# Fitting a nanobody to a DUF4286 family protein

A glycine sits in a loop of this DUF4286 family protein from Bacteroidota, offering backbone with no side chain, just before a hydrophobic strand. What should a nanobody bring to such a site?

Target sequence: MEVKESTANEMLYNVTVSIEPSLEPDWLLWMQTIHIPEVLKTQCFSRCVLSKVNGNEPNECTYSILYWAKDQVALNHYFNTYAEELQQQHKLRYDGNFVAFRTTMDLINTILA

Starting nanobody: QVQLVESGGGLVRPGGSLRLSCAASGSLGDFGLVGWYRQAPGKQRELVARIWLGGKPYYADSVKGRFTISRDNAKNAVYLQMNSLKPEDTAVYYCNAIRRENIRLEYWGQGTQVTVSS

The two are predicted to dock like this:
Amino acid sequence: MEVKESTANEMLYNVTVSIEPSLEPDWLLWMQTIHIPEVLKTQCFSRCVLSKVNGNEPNECTYSILYWAKDQVALNHYFNTYAEELQQQHKLRYDGNFVAFRTTMDLINTILA
Amino acid sequence: QVQLVESGGGLVRPGGSLRLSCAASGSLGDFGLVGWYRQAPGKQRELVARIWLGGKPYYADSVKGRFTISRDNAKNAVYLQMNSLKPEDTAVYYCNAIRRENIRLEYWGQGTQVTVSS
Repeated sequence: MEVKESTANEMLYNVTVSIEPSLEPDWLLWMQTIHIPEVLKTQCFSRCVLSKVNGNEPNECTYSILYWAKDQVALNHYFNTYAEELQQQHKLRYDGNFVAFRTTMDLINTILA
Repeated sequence: QVQLVESGGGLVRPGGSLRLSCAASGSLGDFGLVGWYRQAPGKQRELVARIWLGGKPYYADSVKGRFTISRDNAKNAVYLQMNSLKPEDTAVYYCNAIRRENIRLEYWGQGTQVTVSS
């Protein structure tokens, strides 16, 4: 049986955000209850994992928001159709109080224990 | 490409004041977070102060109440006013800037020496 895994074409989209620490509780609540759900409602992504980055810098509140797209077509659709509006929603709320870094990645493999 | 150039360092007696300046060759409004680090001989570099684009500052406990960070985006400059200087403030001070979005780029200046001694 040939297994041509849909995961062989999957793309990852990671957003790393550092948020001004006094805003962290508000940002976490808004991200989990409003923003990430709205990104997922676009149906361009099947999954999101939100993680806090353990850093060595004092006064650092840095997070990884990692999304799974089924293929490059879904990821392109997100960027062409939804990304600007959704990024603007975040910017309007937190402008001046965050820095962000965005990376797209080809999923090579998932290796299970 | 952005260059950061520090100035205003020097020799000062304990209790004195200095004002450090960091000039950016590009628009400072592109940087969500700017700040100052310092490194004394034989020690690791440590964060002194930083200020978000929105104006919120942070200070290390060792300098709180004595140092004030500010940014002037129109002049593309970051300042560190250092008052009540102590010998333990002796270090090379570095300007640092982190871009707002999309590309993680962190820029460092070359450093300016501050020496506090009697």

Numbering is sequential along each chain, not by antibody convention. All structures are computed, and each effect on binding reflects a model's assessment of the interface rather than a measurement.

## G54S/R104L

What happens when CDR2 gains a serine and CDR3 trades an arginine for leucine?

Prediction: G54S/R104L is predicted to improve binding and becomes the best design so far. Binder S54 keeps the backbone hydrogen bond to target G96, packs against it, and adds a hydrogen bond to target N97. Binder L104 lies against target F101, as arginine did. A small polar side chain seems to suit the loop, though either substitution could be responsible.

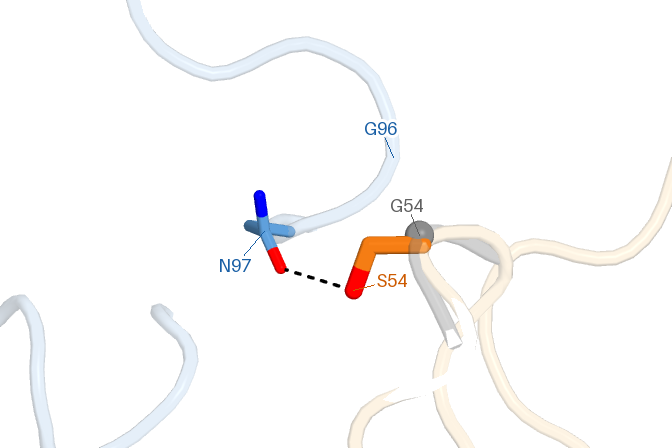
G54S beside target G96 and N97, with the old residue gray, the new orange and the target blue. The close-ups each come from a single predicted structure, whose polar contacts are dashed; the description keeps to bonds found in a majority of the models.

## Y58R/R100N

Can the binder take an arginine at 58 while giving one up at 100?

Prediction: Y58R/R100N is predicted to be very harmful. Binder position 58 shifts from target N59 to P21. Binder N100 loses arginine's salt bridge to target D95 and backbone bond to target A100, and binder N102 also loses its grip, suggesting a wider loosening of CDR3.

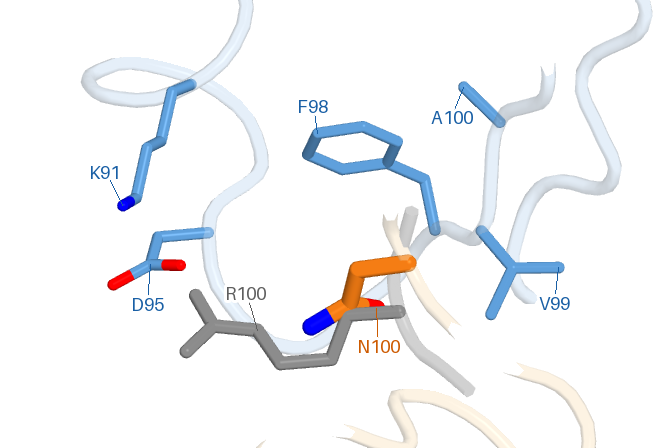
R100N with target K91, D95, F98, V99 and A100.

## G32S/S54D

How does a serine in CDR1 fare alongside an aspartate at 54?

Prediction: G32S/S54D is predicted to impair binding greatly. Binder S32 gains a hydrogen bond to the backbone of target F98, but binder D54 loses the bonds to target G96 and N97 and sits near target E20. Repulsion between the two acids is a plausible cost.

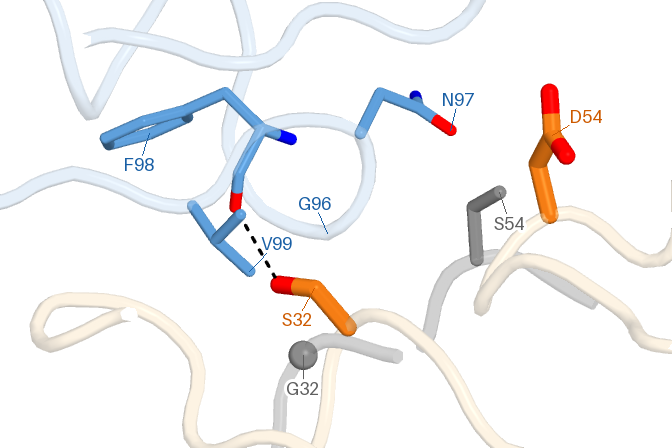
G32S and S54D with target G96, N97, F98 and V99.

## S54Q/R100V

What about a longer polar residue at 54 and a short hydrophobic one at 100?

Prediction: Binding is predicted to be severely impaired by S54Q/R100V. The nanobody cannot be placed reliably, so its new contacts are unknown. Glutamine may crowd the target's G96 loop, and valine cannot replace the salt bridge to target D95.

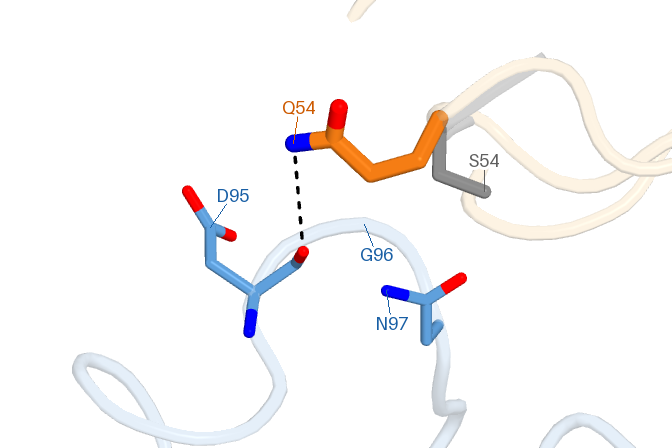
S54Q with target D95, G96 and N97.

## S54H/N102M

Does the site accept histidine at 54 with methionine at 102?

Prediction: S54H/N102M is predicted to be highly harmful. Again, no trustworthy arrangement emerges. Binder S54 and N102 made backbone bonds to target G96 and A100 respectively, so two attachment points may be disturbed at once.

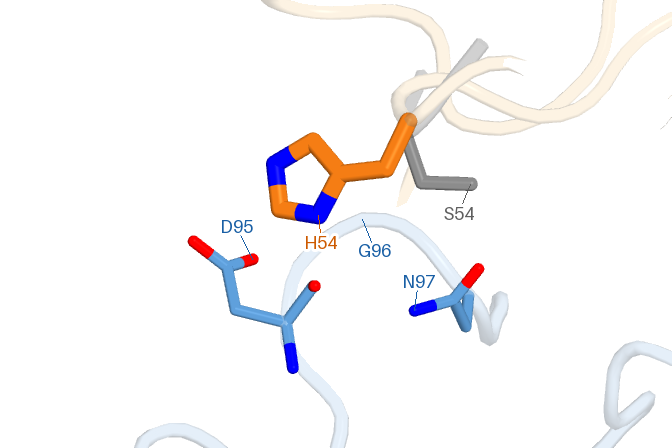
S54H with target D95, G96 and N97.

## L53Y/E101F

What do aromatic rings do at binder positions 53 and 101?

Prediction: L53Y/E101F is predicted to impair binding. Binder Y53 simply repeats leucine's contacts with target G96. The new phenylalanine packs against target K91 and F98, but binder I103 loses its packing with target T16 and A100. The ring may gain its place at a neighbour's expense.

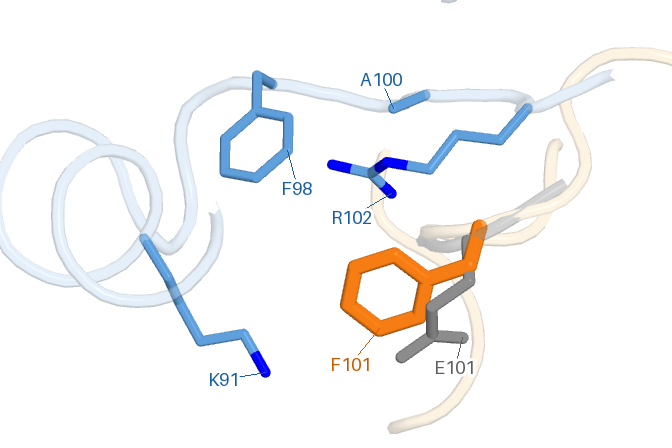
E101F with target K91, F98, A100 and R102.

## I98V/R100Y

Suppose binder 98 shrinks to valine and 100 becomes tyrosine: what follows?

Prediction: I98V/R100Y is predicted to be harmful. The valine hardly reaches target V99, which the tyrosine now contacts instead. The salt bridge to target D95 disappears, as do the backbone bonds from binder 100 and 102 to target A100. The new packing seems poor compensation.

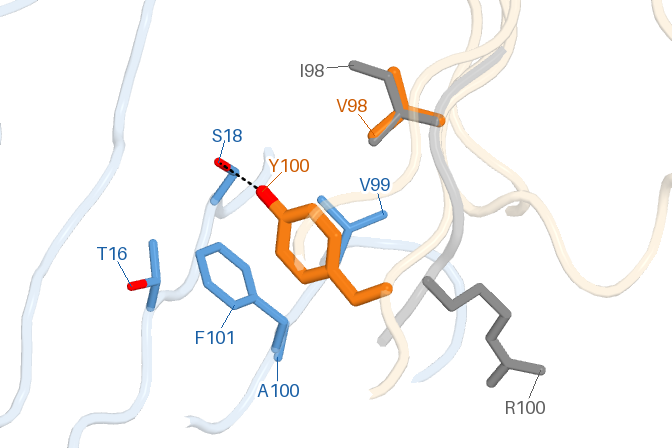
I98V and R100Y with target T16, S18, V99, A100 and F101, the old binder overlaid on the new pose.

## L33M/I103Y

How does the target's strand respond to methionine at 33 and tyrosine at 103?

Prediction: L33M/I103Y is predicted to be helpful, and both substitutions are carried forward. Binder M33 packs against target V99, which leucine only grazed. Binder Y103 keeps the packing with target T16, V99 and F101 and the backbone bond to A100. Binder W52 trades contact with target S18 for a hydrogen bond to N59. Longer side chains may cover the hydrophobic strand better.

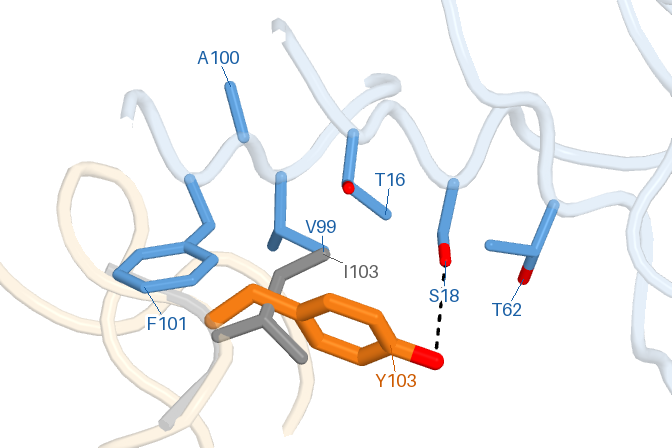
I103Y with target T16, S18, T62, V99, A100 and F101.

## Y103I/L104R

What if binder 103 and 104 return to their starting residues?

Prediction: Y103I/L104R is predicted to impair binding sharply. Binder R104 retains contact with target F101 and adds a hydrogen bond to target S18 and a salt bridge to E60. Binder I103, however, loses the packing and backbone bond along the strand, which apparently outweighs those gains.

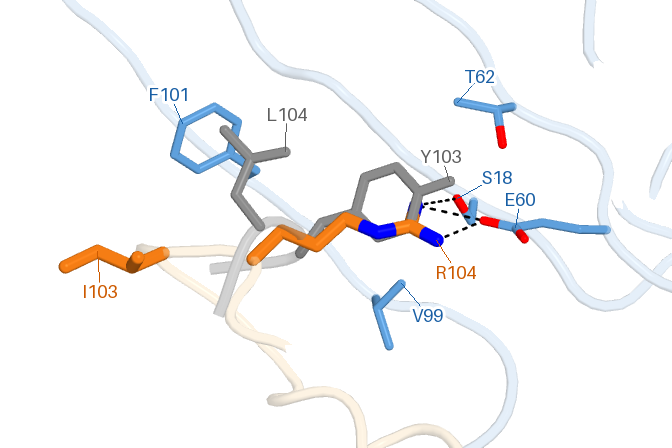
Y103I and L104R with target S18, E60, V99 and F101, the old binder overlaid on the new pose.

## M33F/L53M

Does it matter which hydrophobic residues occupy binder 33 and 53?

Prediction: M33F/L53M is predicted to be harmless but no better, so it is not kept. Binder F33 meets target V99 as methionine did. Binder M53 adds contact with target D95 and preserves the backbone bond to G96, a bond that many side chains could support.

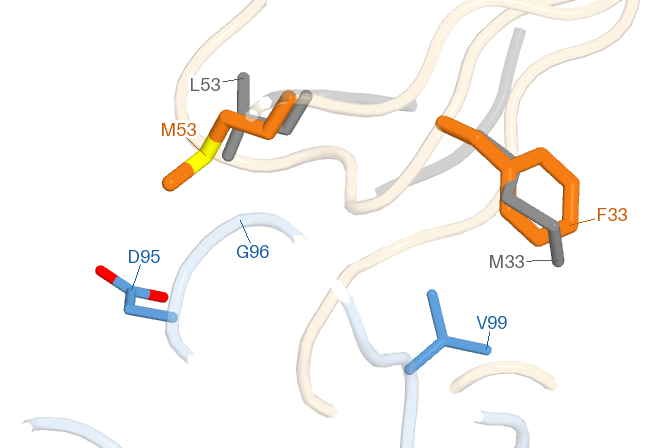
M33F and L53M with target D95, G96 and V99.

## G32N/R50E

What comes of an asparagine at 32 and a charge reversal at 50?

Prediction: G32N/R50E is predicted to be very harmful. Binder N32 gains contacts with target F98 and V99. Binder E50 keeps a hydrogen bond to target N59 but loses the salt bridge to E57, while binder K56 loses its own to target E20. An acid probably suits this acidic target loop poorly.

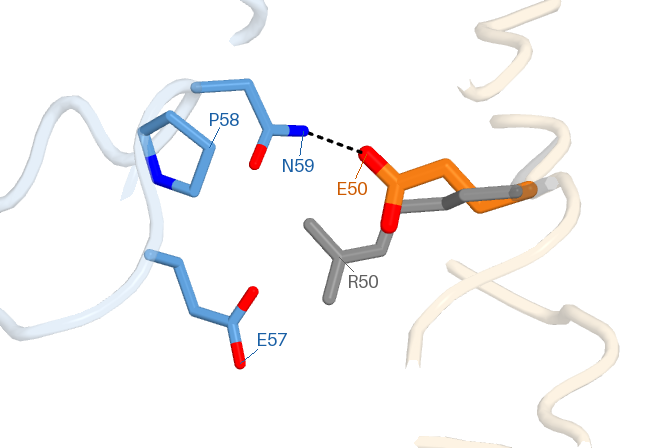
R50E with target E57, P58 and N59.

## K56V/L104P

Can valine and proline stand in at binder 56 and 104?

Prediction: Binding is predicted to be impaired by K56V/L104P. Valine still touches target E20, but without lysine's amine it forms neither the salt bridge there nor the hydrogen bond to target S22. Proline gives up contact with target F101. Either loss could matter.

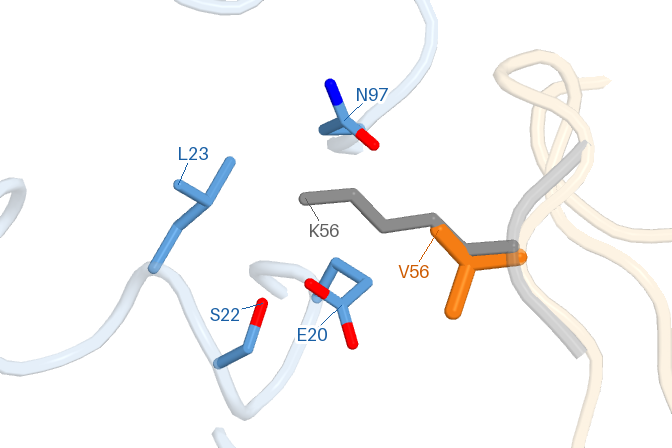
K56V with target E20, S22, L23 and N97.

## R99D/N102D

What do two aspartates do to CDR3?

Prediction: R99D/N102D is predicted to improve binding, giving a new best design so far. Binder 99 only brushes target V99 before and after. Binder D102 and R100 lose their backbone bonds to target A100, while binder Y103 gains a hydrogen bond to target E60. These contacts do not readily explain the improvement.

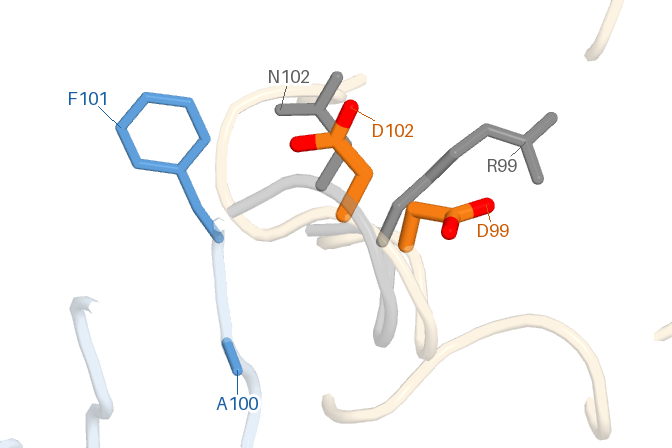
R99D and N102D with target A100 and F101.

## K56P/D102Y

How does proline at 56 combine with tyrosine at 102?

Prediction: K56P/D102Y is predicted to be highly harmful. Binder Y102 restores a backbone bond to target A100 and packs against target F101. Yet proline drops lysine's polar bonds to target E20 and S22, binder S54 loses its bond to target N97, and binder M33 leaves target V99. Proline may unsettle CDR2 beyond its own position.

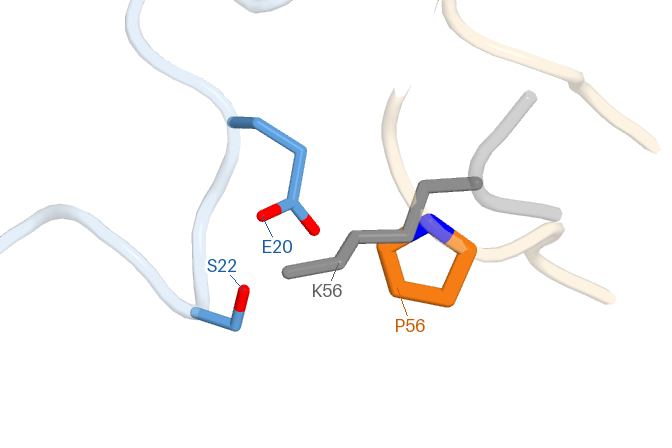
K56P with target E20 and S22.

## R50D/S54L

What happens with an acid at 50 and a leucine at 54?

Prediction: R50D/S54L is predicted to impair binding severely. The modelled complex is too uncertain to read. Aspartate might repel target E60, which binder R50 had paired with, and leucine lacks serine's hydroxyl for bonding to target N97.

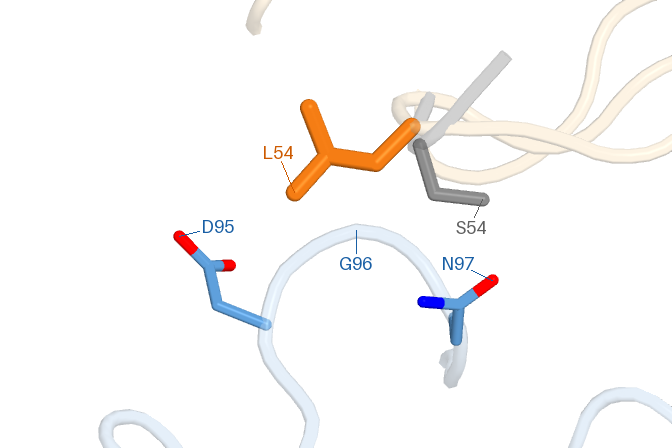
S54L with target D95, G96 and N97.

## I98F/L104R

And phenylalanine at 98, with arginine back at 104?

Prediction: I98F/L104R is predicted to be helpful, and both substitutions are kept. Binder F98 makes no consistent target contact, whereas isoleucine touched target V99. Binder R104 rests on target F101 as leucine did, and binder Y103 loses its packing with target T16 and hydrogen bond to S18. The contacts leave this gain unexplained.

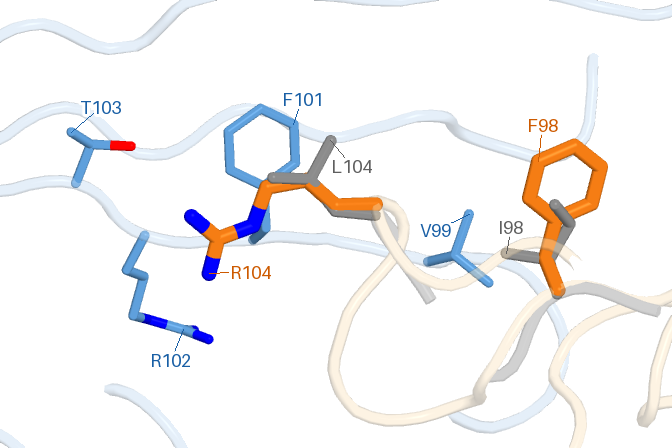
I98F and L104R with target V99, F101, R102 and T103.

## W52K/D102V

Can lysine replace the CDR2 tryptophan while valine takes position 102?

Prediction: W52K/D102V is predicted to be very harmful. No dependable binding geometry is found. Binder W52 had spread across target I19, E20, N97 and F98 and bonded to N59. A slender lysine probably cannot fill that space, although the valine may contribute too.

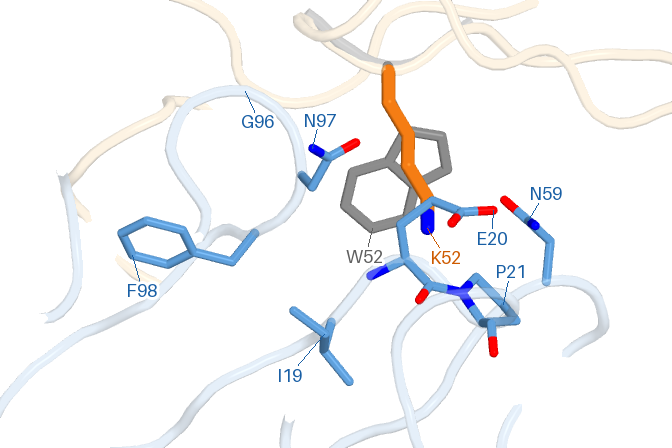
W52K with target I19, E20, N59, N97 and F98, the variant overlaid on the earlier pose.

## D102N/Y103I

What if binder 102 and 103 revert together?

Prediction: Binding is predicted to be greatly impaired by D102N/Y103I. Binder N102 gains packing with target F101. Binder I103 still meets target V99 and F101, but loses tyrosine's packing with target S18 and A100 and its hydrogen bonds to E60 and the A100 backbone. Both designs that remove this tyrosine fare much worse, which suggests its importance without isolating it.

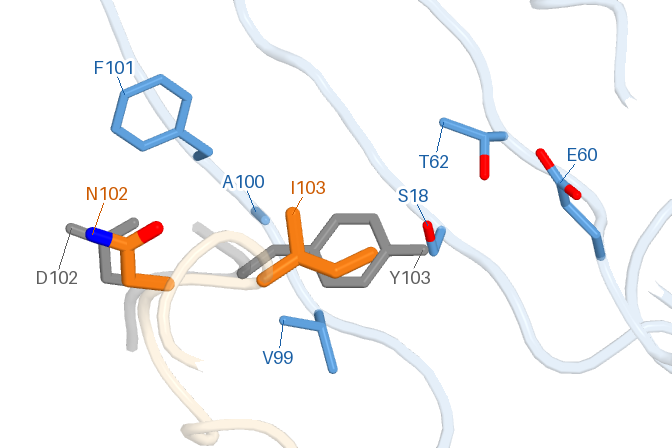
D102N and Y103I with target S18, E60, V99, A100 and F101.

## What this target wants from a binder

The best design overall carries L33M/G54S/I98F/R99D/N102D/I103Y, with position 104 back at arginine. It is predicted to bind far better than the starting nanobody, through a confidently modelled interface.

Final sequence: QVQLVESGGGLVRPGGSLRLSCAASGSLGDFGMVGWYRQAPGKQRELVARIWLSGKPYYADSVKGRFTISRDNAKNAVYLQMNSLKPEDTAVYYCNAFDREDYRLEYWGQGTQVTVSS

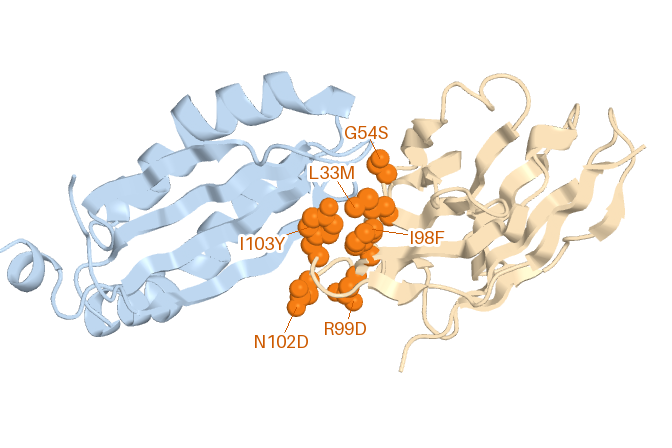
The final complex, with the target pale blue, the binder pale orange and the substituted side chains as orange spheres.

Because substitutions come in pairs, preferences at single positions are inferences. In the binder's CDR2, the predictions favor a broad aromatic W52 and a small polar S54, with positions 53 and 54 bonding to the backbone of target G96. They also favor positive R50 and K56 facing the target's acidic loops, around E57 to E60 and at E20.

Along the target's hydrophobic strand, they favor binder Y103, which both packs and hydrogen bonds, and methionine or phenylalanine at binder 33 against target V99. Binder R100 supplies the salt bridge to target D95, while leucine or arginine at binder 104 can cover target F101. Binder F98, D99 and D102 belong to favored designs without a clear contact role.

The predictions disfavor designs with acids at binder 50, bulky or acidic residues at 54, prolines at 56 or 104, or replacements for W52, K56, R100 or Y103, even when new contacts appear elsewhere.